Engineer: The target is a tail assembly chaperone from Staphylococcaceae, possibly just one domain of it. What site does the 63-residue minibinder address?

Target sequence: MKITLKNKEYELDLDIGFAIALDEKYSMKQSMGGYTEIEFGVGVASVFPKLTVADLRGIVDFFDAALQDVKTASYTKKDLQKAVSDKAKDLGGVQKLAHACIEELQTVGLYDHILNPQMNEENQNPEES

Starting binder: SQVRRYMRIMRSWAERLARSRSRRKVRLARRALRLLDEDPDADDLASLKRIVGLVVRAILSSD

A model of the two together, with the target as the first chain:
Amino acid sequence: MKITLKNKEYELDLDIGFAIALDEKYSMKQSMGGYTEIEFGVGVASVFPKLTVADLRGIVDFFDAALQDVKTASYTKKDLQKAVSDKAKDLGGVQKLAHACIEELQTVGLYDHILNPQMNEENQNPEES
Amino acid sequence: SQVRRYMRIMRSWAERLARSRSRRKVRLARRALRLLDEDPDADDLASLKRIVGLVVRAILSSD
């Protein structure tokens, strides 16, 4: 997915830098212990539920983190908010934009255990013949 | 429906968070599970928003 900021198109980057940027936004740095590396993706785990309800703050956080490698002070927070609003209008609403963001996360393949919660599947069938 | 699918995802998260050593995470997660259990046909966005709020607060809690 692409987004237009100040008349220039940018590709979203949802790789490891994106996840780290989201961890920083959600204050995970303050809770890092000296002994235990913080599990990756707590930022993604916080943003994803917000996307499921089209929370505008979650959507803006998603795009801000996805553009962090492009963001060199070339745009302001207000520029980003306007670009997100314009993208939502182009897609037919905030719910449709949030859904598109979720689909992008699925495509990356790094976050499947967050997005696909067969985490209830601690069940395996050890009693199968 | 998307809301039903997202409710199931939030339940899975709440169940995981309810196993945390953090008392605050457990408390918030159990409130989310109670909402999910009291409204098994919850298929509206307002209910999902309340549950998401609890799940996100639990994820971000440290206590």
């Amino acid at each position: 997915m692409k987004i237009t900021l100040k008349n220039k198109e940018y590709e979203l980057d949802l790789d490891i830098g994106f996840a780290i940027a989201l961890d920083e936004k959600y204050s995970m740095k303050q809770s890092m212990g000296g002994y235990t590396e913080i599990e990756f993706g707590v930022g993604v785990a916080s943003v994803f539920p917000k996307l499921t309800v089209a929370d505008l703050r979650g959507i803006v956080d998603f795009f801000d983190a996805a553009l962090q490698d492009v963001k060199t002070a070339s745009y302001t927070k207000k520029d980003l908010q306007k670009a997100v609003s314009d993208k939502a209008k182009d897609l037919g609403g905030v719910q449709k934009l949030a859904h598109a963001c979720i689909e992008e996360l699925q495509t990356v393949g790094l976050y499947d255990h967050i997005l696909n919660p067969q985490m209830n599947e601690e069940n395996q069938n050890p009693e199968e013949s | 429906s998307q809301v039903r699918r997202y409710m199931r995802i939030m339940r899975s998260w709440a169940e995981r968070l309810a196993r945390s050593r953090s008392r605050r995470k457990v408390r918030l997660a159990r409130r989310a599970l109670r909402l999910l259990d009291e409204d098994p046909d919850a298929d509206d966005l307002a209910s999902l928003k309340r549950i998401v709020g609890l799940v996100v607060r639990a994820i971000l809690s440290s206590d």

Analyst: A mostly helical surface with adjoining loops, which the binder meets with helices 1 and 3. All structures and binding outcomes here are computed, and none is measured. Each trial is compared with the reference, meaning the best design so far, and every swap is in the binder.

Engineer: After M10A and I59N, does predicted binding go down?

Analyst: Yes, it goes down sharply. In the reference, M10 on helix 1 rests against target P49, and I59 on helix 3 against target A45. The variant has no reliable pose. Shortening one nonpolar side chain and making the other polar probably costs packing, but the effects cannot be separated.

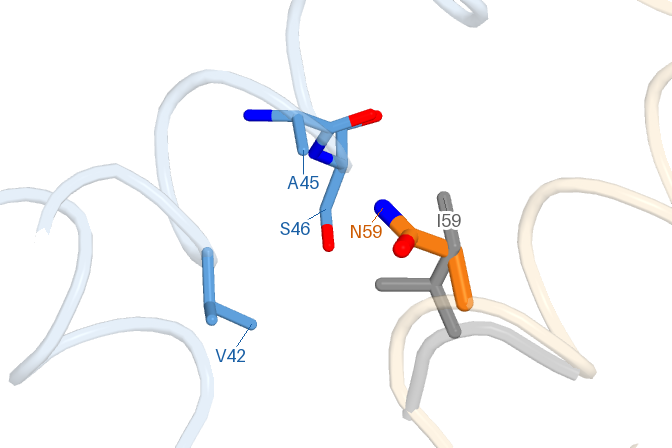
I59N laid onto the reference pose, with the old side chain gray, the new one orange, and target V42, A45 and S46 blue. Throughout, dashed lines are the polar contacts of just the one model drawn; the text follows the consensus of the predictions, so the two can differ.

Engineer: Do Y6H and W13T compromise recognition of the target?

Analyst: Yes, predicted recognition is badly compromised. On helix 1, Y6 lies against target T52 and I102, and W13 against target A45 and I114. The variant cannot be placed with confidence, perhaps because the smaller replacements leave those surfaces uncovered.

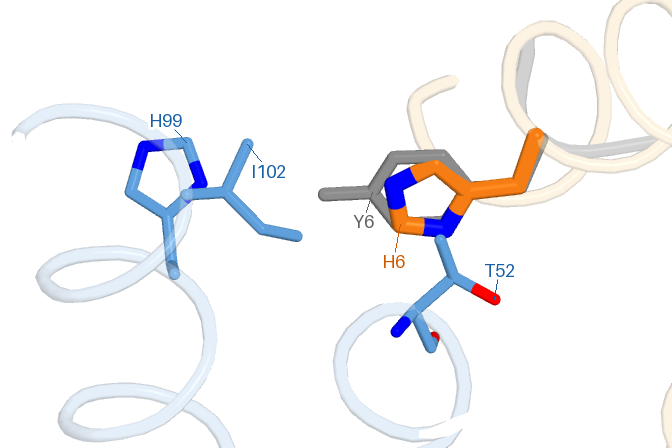
Y6H overlaid on the reference pose, near target T52, H99 and I102.

Engineer: Would Q2G with K49N be expected to mature affinity?

Analyst: No, predicted affinity erodes severely, and the pose becomes uncertain. Q2, early in helix 1, hydrogen-bonds to target H99, while K49 on helix 3 leans on target V53. Glycine has no side chain to make that bond, and asparagine lacks lysine's long nonpolar stem. Either loss could matter.

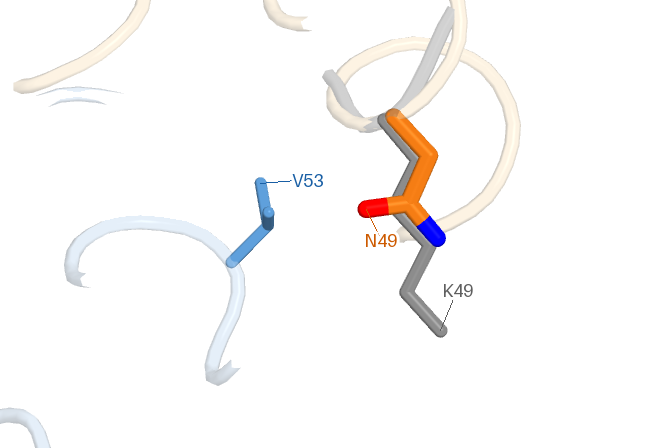
K49N overlaid on the reference pose, beside target V53.

Engineer: If we make S12R and V52I, do we lose predicted affinity?

Analyst: Yes, it falls steeply. S12 on helix 1 touches P117 in a target loop, and V52 on helix 3 fits against target P49 and V53. Both replacements are larger, so crowding is possible, but there is no dependable pose to show it.

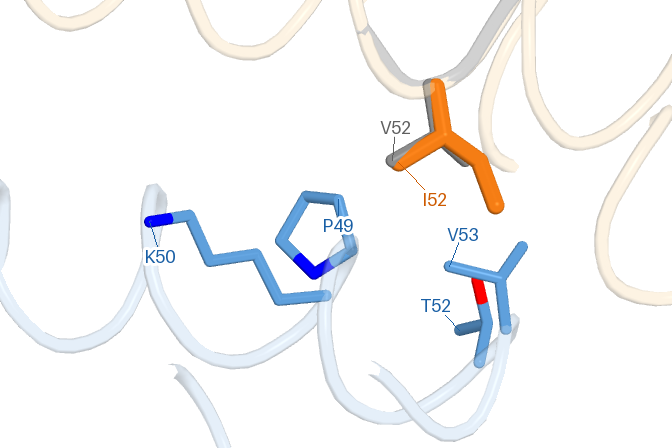
V52I overlaid on the reference pose, among target P49, K50, T52 and V53.

Engineer: After R16V and L60F, does the binder bind more or less avidly?

Analyst: Less avidly, the prediction suggests. R16 on helix 1 only grazes target H113, whereas L60 on helix 3 sits against target Y26 and S46. The variant's placement is unresolved. A rigid phenyl ring may fit poorly, or valine may weaken helix 1.

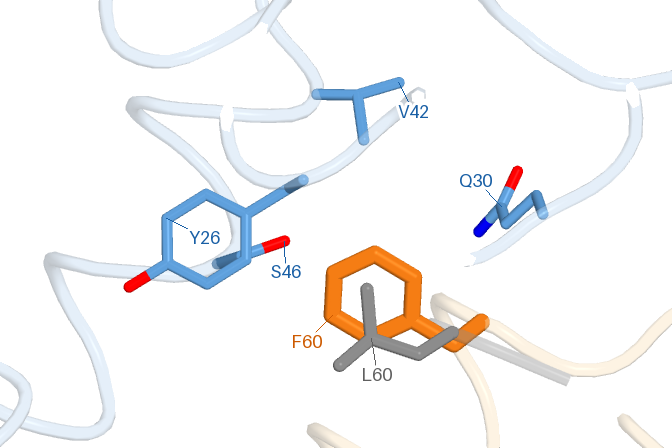
L60F with target Y26, Q30, V42 and S46.

Engineer: With Y6H and I59V, does modelled binding go down?

Analyst: Yes, a long way, and no trustworthy pose remains. Histidine offers less surface than tyrosine to target T52 and I102, and valine offers one carbon fewer than isoleucine to target A45. Both Y6H variants fare badly, though each includes another interface swap.

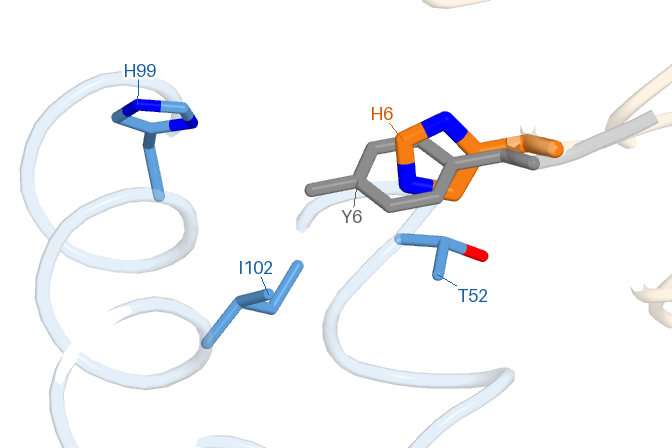
Y6H with target T52, H99 and I102.

Engineer: Is recognition compromised by Y6S and S12D?

Analyst: Yes, severely, according to the prediction. Serine removes the ring that covers target T52 and I102, and aspartate brings a negative charge to the position beside target P117. The new contacts are unclear, but the result fits a need for a large side chain at binder position 6.

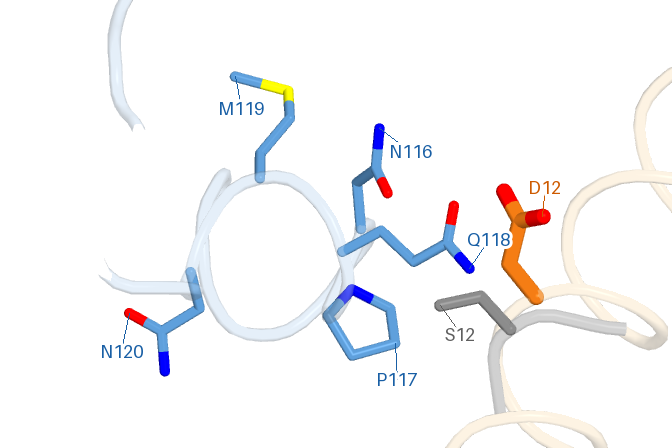
S12D beside the target stretch from N116 to N120.

Engineer: Would R19K with L60F count as affinity-maturing in the model?

Analyst: No, modelled affinity erodes, with no settled pose. R19 on helix 1 has no lasting target contact, and lysine keeps its charge. Suspicion therefore falls on phenylalanine replacing leucine against target Y26 and S46, although L60F is not tested alone.

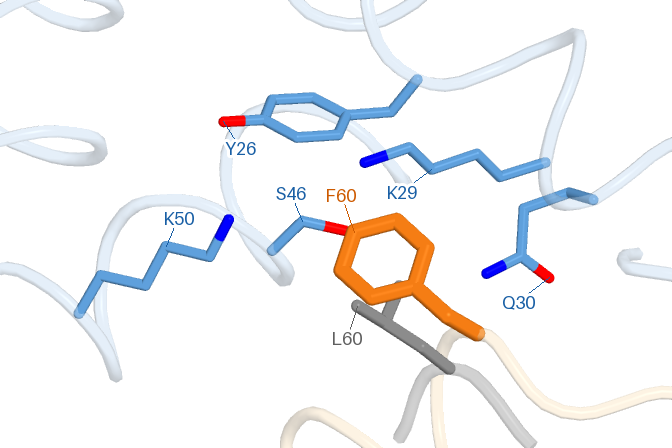
L60F with target Y26, K29, Q30, S46 and K50.

Engineer: If we make S12V and V52I, is computed affinity lost?

Analyst: Yes, it falls heavily, and the binder's position is in doubt. Valine replaces the small polar serine by target P117, and isoleucine again adds bulk by target P49 and V53. A similar loss with different swaps at binder position 12 points toward V52I, without proving it.

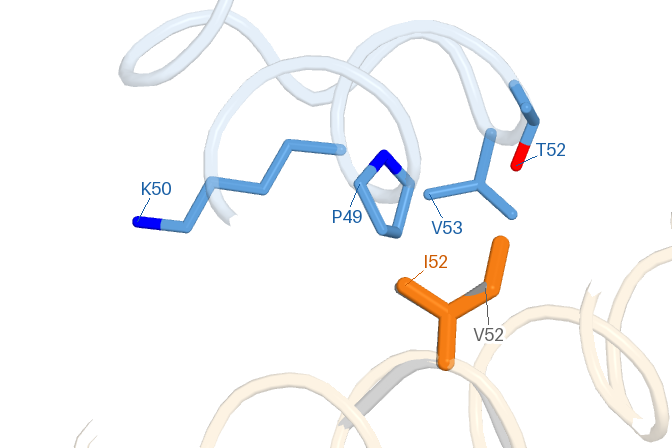
V52I set on the reference pose, with target P49, K50, T52 and V53.

Engineer: After V52I and I59Y, is binding more or less avid?

Analyst: Far less avid, as modelled. Both swaps enlarge helix 3 side chains that already meet the target, V52 at target P49 and V53, and I59 at target A45. No convincing pose emerges, possibly because the extra bulk holds the helix away.

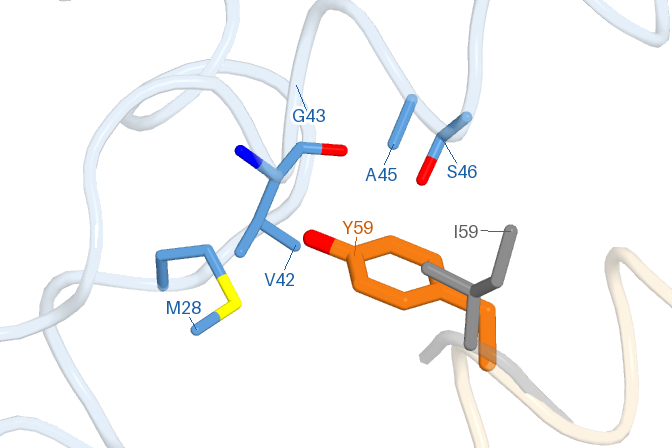
I59Y overlaid on the reference pose, near target M28, V42, A45 and S46.

Engineer: Following R5I and V52L, does predicted binding go down?

Analyst: Yes, it drops greatly, leaving the pose undetermined. R5 on helix 1 merely brushes target Q106, so V52L, facing target P49 and V53, seems the likelier cause. Leucine, like isoleucine, is one carbon larger than valine, which suggests there is little spare room.

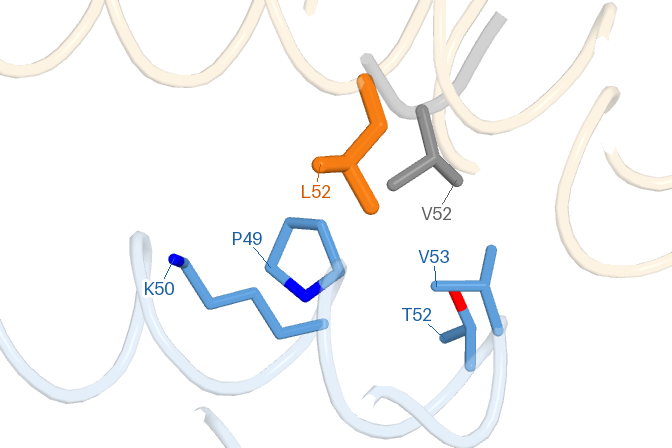
V52L with target P49, K50, T52 and V53.

Engineer: Do S12R and E38A compromise recognition?

Analyst: No, predicted recognition improves, and both swaps enter the reference. R12 touches target P117, as serine does, and position 38 on helix 2 has no persistent target contact before or after. Elsewhere, binder M10 gains contact with target F48, and binder L48 with target T52.

The swapped residues' own contacts do not explain the gain. Arginine and alanine both suit helices and may steady the binder, but neither earns the credit alone. Arginine is evidently tolerated here, which further implicates V52I in the earlier pairing.

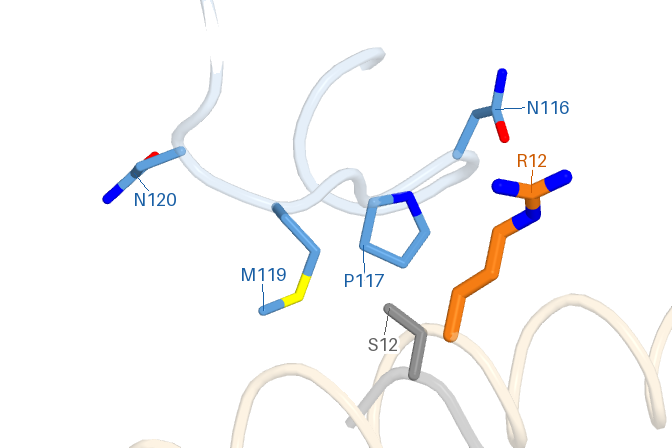
S12R with target N116, P117, M119 and N120.

Engineer: Would I9F with W13M be predicted to mature affinity?

Analyst: No, predicted affinity erodes drastically against the new reference. There, I9 on helix 1 meets target F48, while W13 contacts target A45, I114 and P117 and hydrogen-bonds to the backbone of that I114. The variant has no reliable placement. Methionine cannot donate that bond, and phenylalanine may crowd target F48.

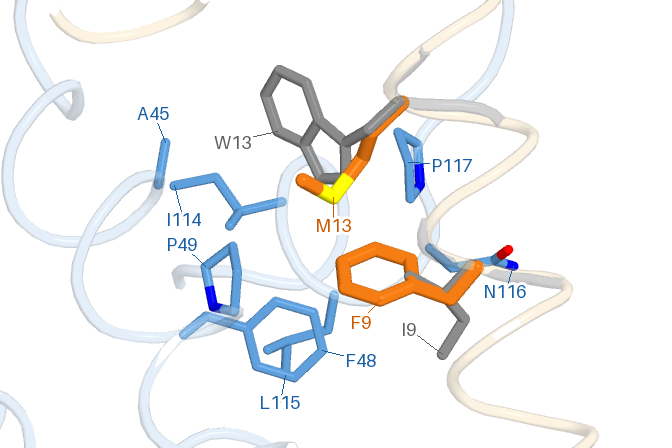
W13M and I9F overlaid on the reference pose, near target A45, F48, I114 and P117.

Engineer: If we make I9W and V56D, do we lose modelled affinity?

Analyst: Yes, a great deal, and the pose is uncertain. Tryptophan may be too large beside target F48. V56 on helix 3 nestles against target P49 and K50, and despite that nearby lysine, aspartate would probably pay to shed water against the proline.

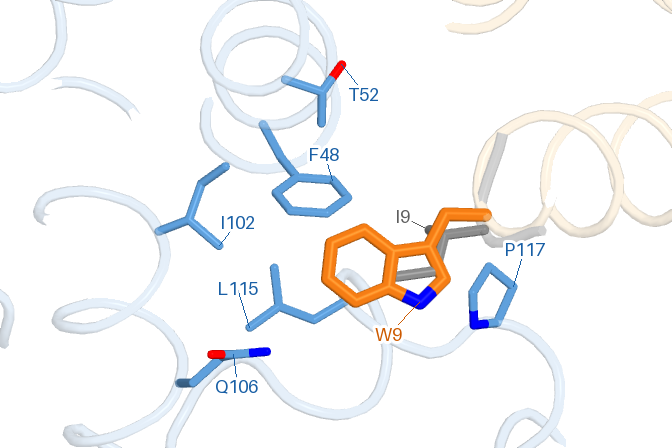
I9W with target F48, T52, I102, Q106, L115 and P117.

Engineer: After L45M and I59D, does the binder hold the target more or less avidly?

Analyst: Much less avidly, by prediction. On helix 3, L45 contacts target V53 and I59 covers target A45. The new contacts cannot be read with confidence. Methionine stays nonpolar, so a charge facing the alanine's methyl group is the more plausible culprit.

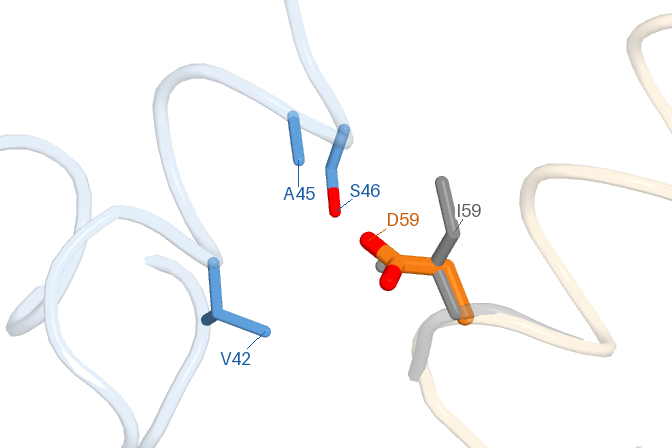
I59D overlaid on the reference pose, near target V42, A45 and S46.

Engineer: After M7A and L60E, does predicted binding go down?

Analyst: No, it goes up by a large margin, and both swaps join the reference. E60 keeps leucine's contacts with target Y26 and S46, and adds salt bridges to target K29 and K50 and a backbone hydrogen bond with target Q30. Position 7 on helix 1 has no stable target contact either way, and binder L48 loses its contact with target T52.

Charge pairing is the likely explanation, since neither leucine nor phenylalanine can complement those lysines. A contribution from M7A cannot be excluded.

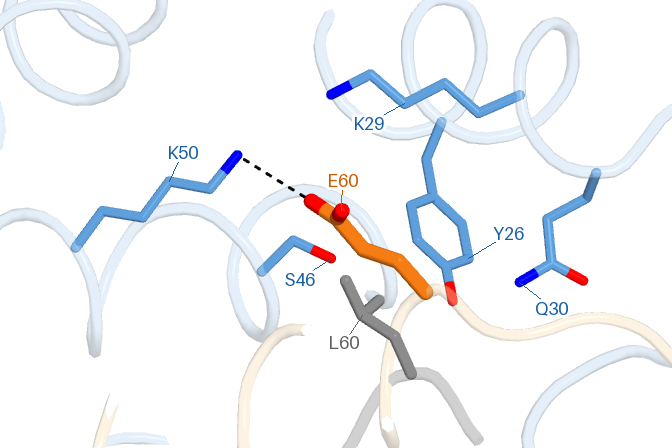
L60E with target Y26, K29, Q30, S46 and K50.

Engineer: Do V56D and I59Y compromise recognition?

Analyst: Yes, computed recognition suffers greatly, so the reference stands. Aspartate replaces the valine against target P49 and K50, and tyrosine the isoleucine against target A45. No credible pose results. Misplaced charge and excess bulk are both plausible causes, and each swap also appears in an earlier large loss.

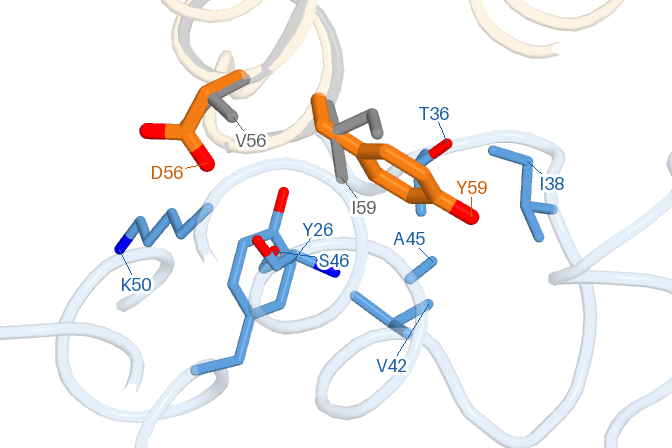
I59Y and V56D overlaid on the reference pose, near target Y26, V42, A45, S46 and K50.

Engineer: Which design ranks best overall?

Analyst: The one carrying M7A, S12R, E38A and L60E. It ranks far above the start, with a confidently predicted interface.

Its sequence: SQVRRYARIMRRWAERLARSRSRRKVRLARRALRLLDADPDADDLASLKRIVGLVVRAIESSD

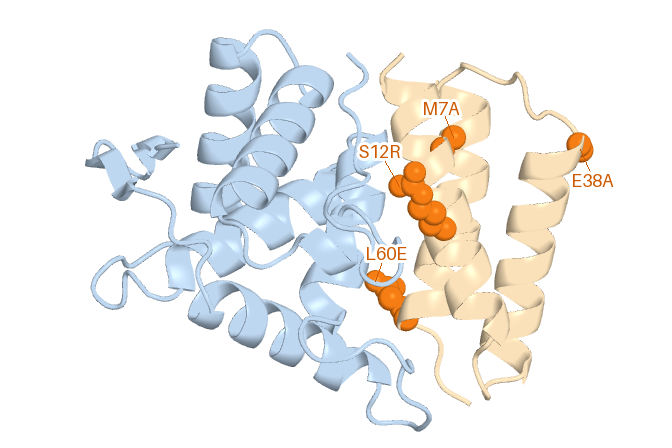
The whole final complex, with the target pale blue, the binder pale orange, and the side chains changed by M7A, S12R, E38A and L60E as orange spheres.

Engineer: What does this target want from a binder?

Analyst: The predictions favor a closely fitted nonpolar face with polar partners at its ends, though paired swaps make each preference an inference. On helix 1, they favor large aromatics that also hydrogen-bond: Y6, which covers target T52 and I102 and bonds to target H99 in the final design, and W13, which bonds to the backbone of target I114. Nonpolar I9 and M10 meet target F48, polar Q2 bonds to target H99, and the long R12 lies along target P117 and Q118.

On helix 3, L45, L48, K49 and V52 surround target V53. The predictions favor compact valines at 52 and 56 against target P49, isoleucine at 59 against target A45, and glutamate at 60 within reach of target K29 and K50. They disfavor variants that shrink binder positions 6 or 13, enlarge 9 or 52, put aspartate at 56, change the size or polarity of 59, or put phenylalanine at 60.